# Designing a minibinder for a DNA-binding phage zinc finger domain-containing protein

The target is a DNA-binding phage zinc finger domain-containing protein, or possibly one domain of it.

Target sequence: MADTETEPQDYARGAQWHAKQARARKEWKRLRELANTVPCPLPPKGCGMTAGQTCVTRFTGEKPTRLKNLPAHPSRIALAEKVNQL

Starting binder sequence: MDVEDFLEEMELMFEEMESRFERVKKRAGDSPYEAILSAVEIFFAMAVAFYRQARMIMGEEEAEKVAEEIVKIGLKFLKKVKEEIKELSS

The two are predicted to dock like this:
Amino acid sequence: MADTETEPQDYARGAQWHAKQARARKEWKRLRELANTVPCPLPPKGCGMTAGQTCVTRFTGEKPTRLKNLPAHPSRIALAEKVNQL
Amino acid sequence: MDVEDFLEEMELMFEEMESRFERVKKRAGDSPYEAILSAVEIFFAMAVAFYRQARMIMGEEEAEKVAEEIVKIGLKFLKKVKEEIKELSS
Repeated sequence: MADTETEPQDYARGAQWHAKQARARKEWKRLRELANTVPCPLPPKGCGMTAGQTCVTRFTGEKPTRLKNLPAHPSRIALAEKVNQL
Repeated sequence: MDVEDFLEEMELMFEEMESRFERVKKRAGDSPYEAILSAVEIFFAMAVAFYRQARMIMGEEEAEKVAEEIVKIGLKFLKKVKEEIKELSS
């Protein structure tokens, strides 16, 4: 006799996972847009990029590399929140 | 976003902060203790901000994993701070 809970739970878990991923992408984009409203704090707190420009890291060599995973330096997000009274 | 992707760039940012701060300390004309304590202050501010960011983007469960990694990084960082203070006092 089949367990009636198995298929509904699996179906709901898949839908919850997709909703979670969509919200994460939306929040990521919102945070990057928020960060870009202000300049990034100067090193060592941040990277010094001007407003409108995506944050970079410089540790892995001479070439700055744009952030791919994080929306911005966390200090930049904190600054933007204060400036925008969030 | 995957927790591992978050952690990868977070770790790079901590390493970048430490590397940059070492250069600033060498050029400071002020007390080396003030420079060291400034680095500690920045570390904790980054730690809180990363945890908050992780929570906003990925939720509580993933943010707890990020917090655990921050603590590991923080223990290494504080060990370096302890050694630097020891050298200054010798």

Every structure and outcome here is a computed prediction, and none comes from measurement.

## Helix 1 and the target's loops

The first mutant, E15L, is predicted to bind much worse than the starting design. Glu15, on the binder's first helix, rests against the target's Phe59. Leucine looks like a natural partner for an aromatic ring, yet the mutant has no reliable modelled pose, and the original contact does not explain why.

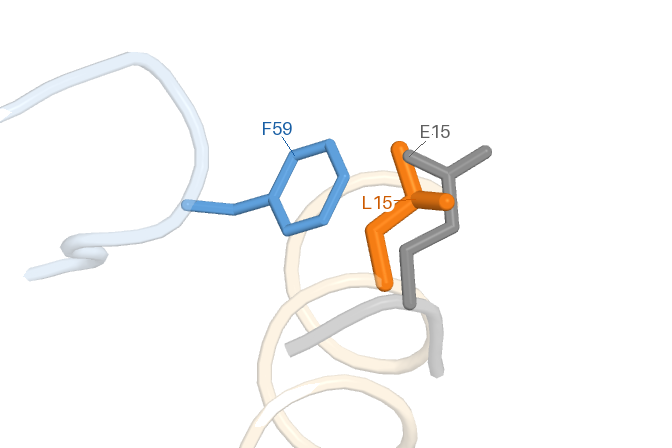
E15L beside target Phe59, overlaid on the starting pose, with the old side chain gray, the new one orange and target residues blue. Only one of the repeated predictions is pictured each time, with dashes for its possible hydrogen bonds; some don't hold up in repeat predictions, and the text doesn't count them.

Combining M1P with E15L also gives much worse predicted binding. The binder's N-terminal Met1 lies against target Trp28 and Asn69, which a short, rigid proline might struggle to reach. The complex is again uncertain, but E15L does that alone, so proline's own effect is unknown.

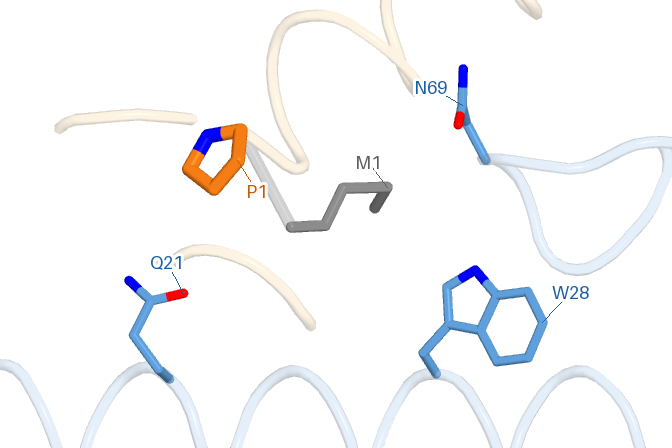
M1P overlaid on the starting pose, near target Gln21, Trp28 and Asn69.

The mutant carrying D5E and F6Y is predicted to bind far worse. On helix 1, Asp5 touches target Asn69 and makes a backbone hydrogen bond with it, while Phe6 meets target Leu70. No dependable pose survives. A longer acid or an added hydroxyl beside leucine could be responsible, and the pair cannot tell us which.

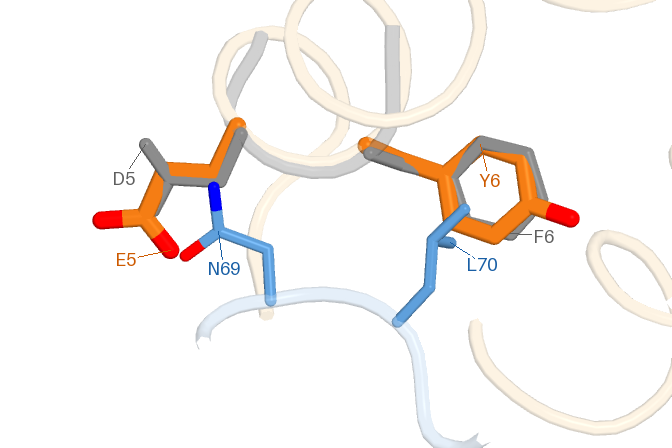
D5E and F6Y overlaid on the starting pose, beside target Asn69 and Leu70.

With E9R, predicted binding is again much worse. The binder's Glu9 lies along target Leu67 through Leu70 and hydrogen-bonds to the backbone of Lys68, Asn69 and Leu70. A carboxylate can accept bonds from several backbone NH groups at once, whereas arginine is a donor. Losing that anchor plausibly explains why the mutant finds no convincing placement.

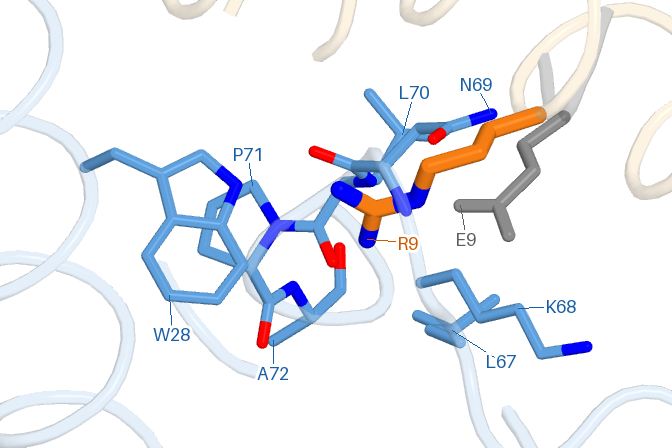
E9R overlaid on the starting pose, with target Trp28 and the stretch from Leu67 to Ala72.

## The target's prolines and helices

Together, F21Q and M46F are predicted to bind much worse, with no trustworthy pose. The binder's Phe21 sits against target Pro44, while Met46, on helix 2, has no consistent target contact. Glutamine gives up a favorable pairing of aromatic ring and proline, and the new phenylalanine might crowd its neighbors. Either could account for the loss.

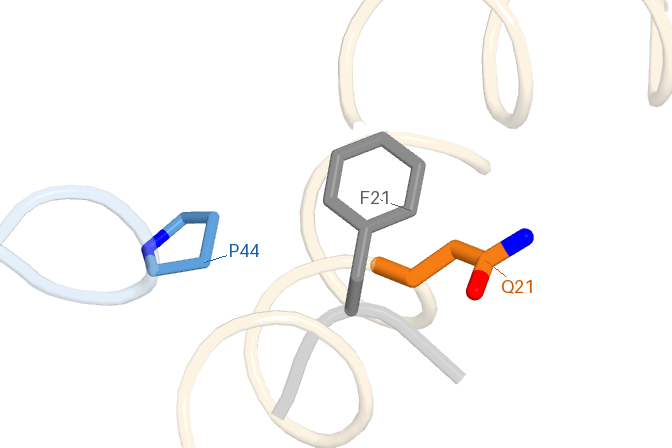
F21Q overlaid on the starting pose, next to target Pro44.

The mutant with R20Y and M56L is predicted to bind much better, and it becomes the current lead. On helix 1, Tyr20 keeps arginine's contacts with target Pro43 and Pro44. On helix 2, Leu56 keeps methionine's contacts with target Glu27 and Leu31. Elsewhere, binder Ile42 gains target Pro44, and binder Phe50 loses target Leu70.

Since both positions keep their partners, the gain may come from a closer fit. Tyrosine offers the prolines a flat face, and leucine has less flexibility to lose on binding than methionine. Neither substitution is tested alone, so the credit belongs to the pair.

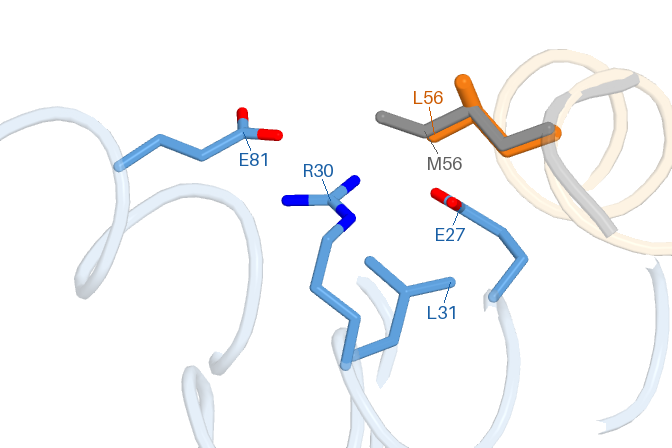
M56L among target Glu27, Arg30, Leu31 and Glu81.

Adding D5I and Q53R to this lead makes predicted binding far worse. Isoleucine removes the binder's carboxylate beside target Asn69. Gln53, on helix 2, lies against target Pro71, where arginine would bring extra length and charge. The new pose is too uncertain to show which substitution matters.

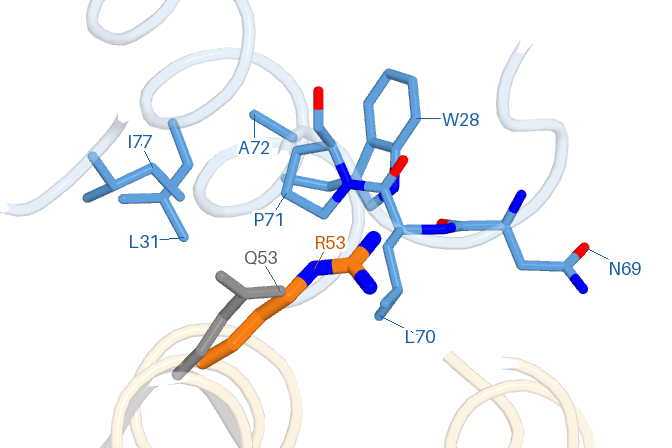
Q53R overlaid on the lead's pose, with target Trp28, Leu31, Asn69 to Ala72 and Ile77.

M1L with A49Y is predicted to bind about as well as the current lead. Binder Leu1 touches target Asn69 as methionine does. On helix 2, Tyr49 keeps alanine's contact with target Pro74 and extends to Ala78, but binder Leu56 loses target Leu31. The gain and loss may offset each other, and neither substitution is kept.

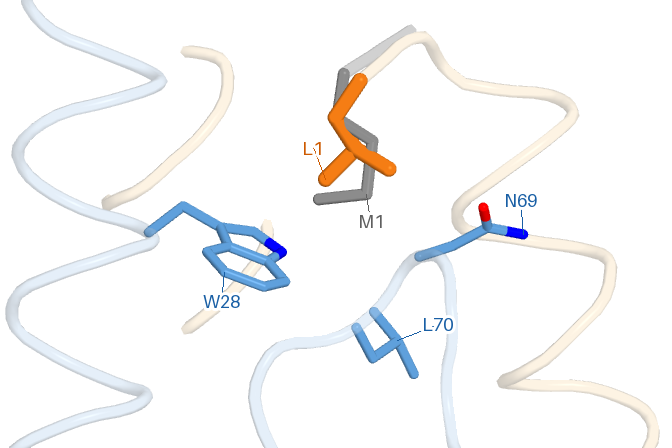
M1L near target Trp28, Asn69 and Leu70.

## The Arg58 backbone and the hydrophobic contacts

E16D is predicted to bind better and is carried forward as the current lead. The binder's Glu16 touches target Arg58 and hydrogen-bonds to its backbone. Asp16 preserves the bond but rests against target Thr57 and Phe59 instead. Three more contacts appear: binder Met1 with target Leu70, Leu12 with Thr57, and Met17 with Pro44. Making the same bond with a side chain one carbon shorter may let helix 1 settle closer to the target.

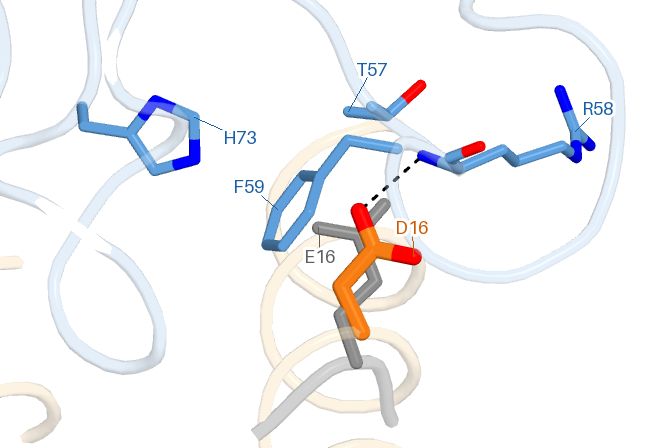
E16D with target Thr57, Arg58, Phe59 and His73.

The double substitution F6M and F50M is predicted to bind much worse. In the lead, binder Phe6 covers target Leu70 and binder Phe50 covers target Pro74. Methionine is also hydrophobic, but the mutant has no credible pose. The rigid, broad shape of at least one ring may matter, either at the interface or within the binder's fold.

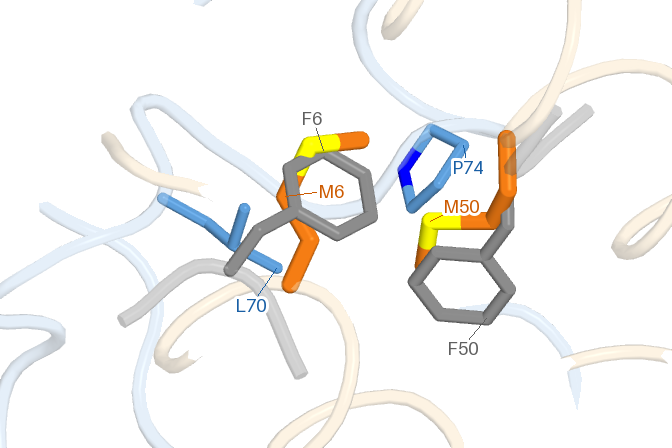
F50M and F6M overlaid on the lead's pose, beside target Leu70 and Pro74.

I57L leaves predicted binding essentially unchanged. Ile57, on the binder's second helix, contacts target Leu31 and Pro71. Leucine retains both and adds Glu27 and Trp28, so touching more residues need not mean better binding. The lead keeps isoleucine.

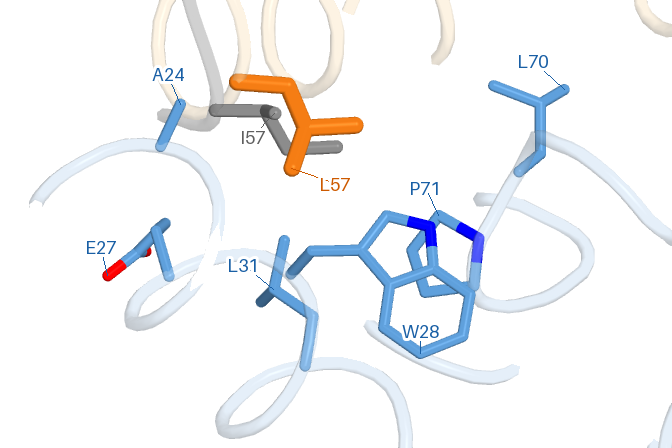
I57L among target Ala24, Glu27, Trp28, Leu31, Leu70 and Pro71.

## Around the target's Asn69

The E8S mutant is predicted to bind about the same as the lead. The binder's Glu8 only grazes target Asn69, whereas serine forms a hydrogen bond with it. At the edge of an interface, such a bond may simply replace one with water. The substitution is not retained.

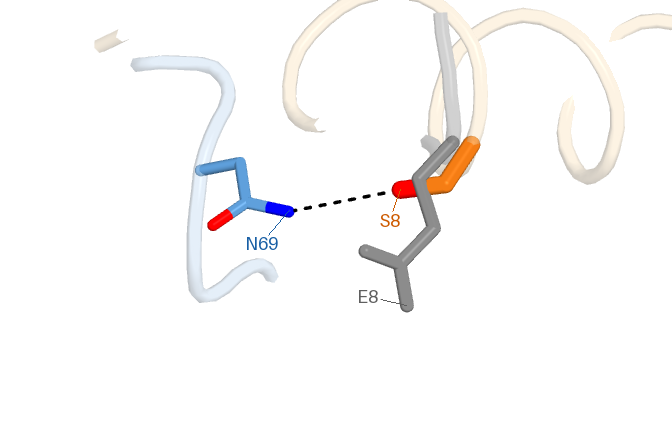
E8S next to target Asn69.

One residue along, E9L is predicted to bind far worse, and no reliable pose emerges. Leucine cannot supply the side-chain hydrogen bonds that binder Glu9 makes to the target backbone from Lys68 to Leu70. Both a positive and a hydrophobic replacement are now disfavored, which suggests that this loop needs an acceptor.

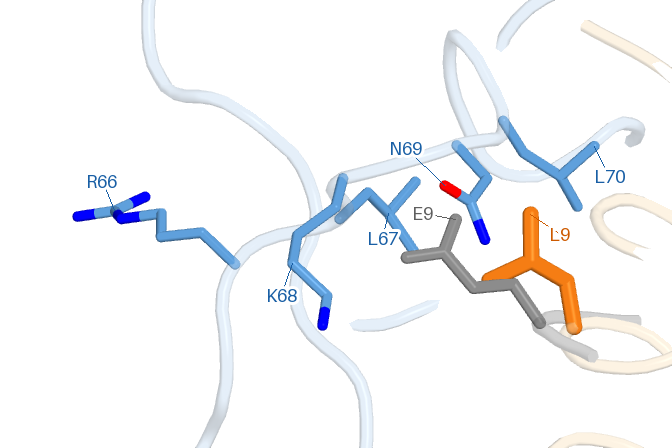
E9L overlaid on the lead's pose, along target Arg66 to Leu70.

## The rim near Phe59, and Pro74

S19R makes no appreciable difference to predicted binding. Ser19, on the binder's first helix, brushes target Thr60, and arginine brushes both Thr60 and Gly61. The long side chain seems to find little to hold, and the lead stays as it is.

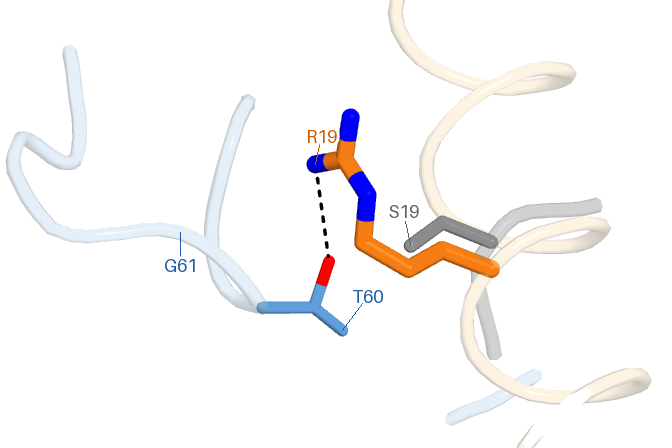
S19R near target Thr60 and Gly61.

Pairing E15L with S19R also gives predicted binding on a par with the lead, and neither is adopted. Binder Glu15 has no consistent target contact in this lead. Leu15 reaches target Phe59, and Arg19 now hydrogen-bonds to the backbone of target Arg58. E15L is thus tolerated here despite its large predicted cost in the starting design. The improved lead or the accompanying arginine could explain the difference.

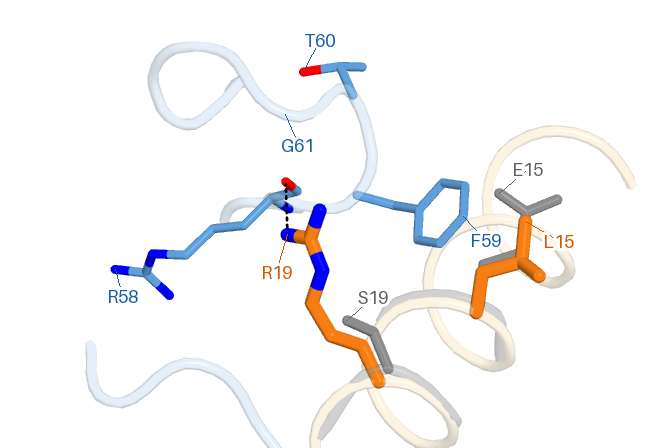
S19R and E15L beside target Arg58, Phe59, Thr60 and Gly61.

A49Y alone is predicted to bind much worse than the current lead. It replaces the binder's small alanine against target Pro74 with a bulky ring, and the pose becomes uncertain. The earlier mutant that tolerates Tyr49 also has Leu1 and Glu16, so room for the ring may depend on how the rest of the binder sits. The contacts do not settle this.

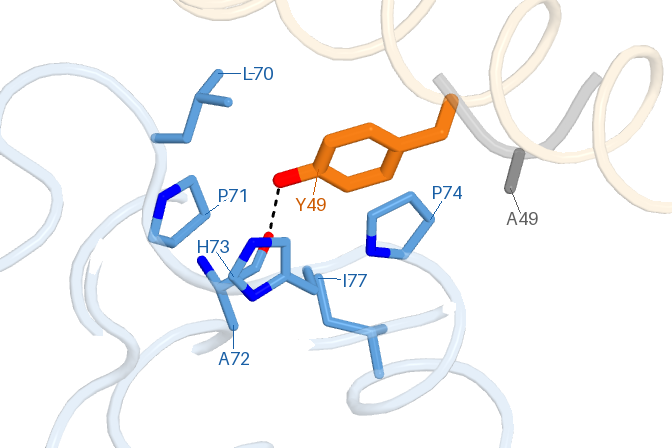
A49Y overlaid on the lead's pose, with target Leu70 to Pro74 and Ile77.

## What this target wants from a binder

The best design carries E16D, R20Y and M56L. It is predicted to bind much better than the starting design, with a confidently modelled interface.

Final binder sequence: MDVEDFLEEMELMFEDMESYFERVKKRAGDSPYEAILSAVEIFFAMAVAFYRQARLIMGEEEAEKVAEEIVKIGLKFLKKVKEEIKELSS

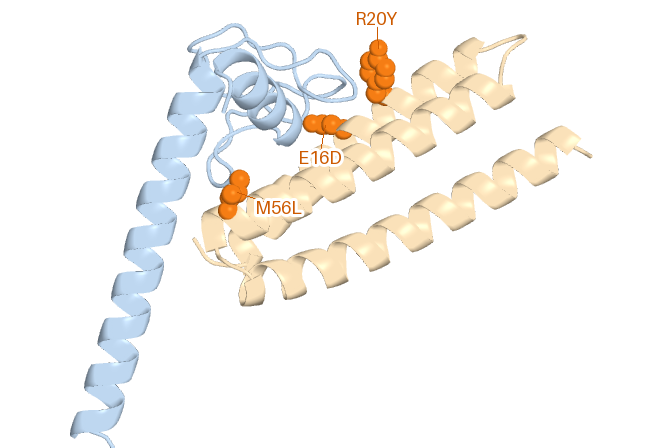
The final complex, with the target pale blue, the binder pale orange and side chains that differ from the start as orange spheres.

The predictions favor two acidic anchors on the binder's first helix: Glu9 against the target backbone from Lys68 to Leu70, and the shorter Asp16 against the backbone of Arg58.

Around them, the favored design uses nonpolar surfaces. Binder Tyr20 and Phe21 meet the target's Pro43 and Pro44 patch, Phe6 and Met13 meet Leu70, and Ala49 and Phe50 meet Pro74. Binder Leu56 and Ile57 cover target Leu31, with leucine serving equally at 57. Binder Gln53 hydrogen-bonds to the backbone of target Ala72, and salt bridges join binder Arg52 to target Glu81 and binder Glu62 to target Lys20, although their individual worth is untested.

The predictions argue against replacing the acceptor at binder position 9, and for caution with tyrosine at 49 or leucine at 15, whose effects depend on context. Changes to Asp5, Phe6, Phe21, Phe50 and Gln53 are disfavored too, though only as parts of double substitutions. The extra rim contacts tried at binder positions 8 and 19 bring no predicted gain.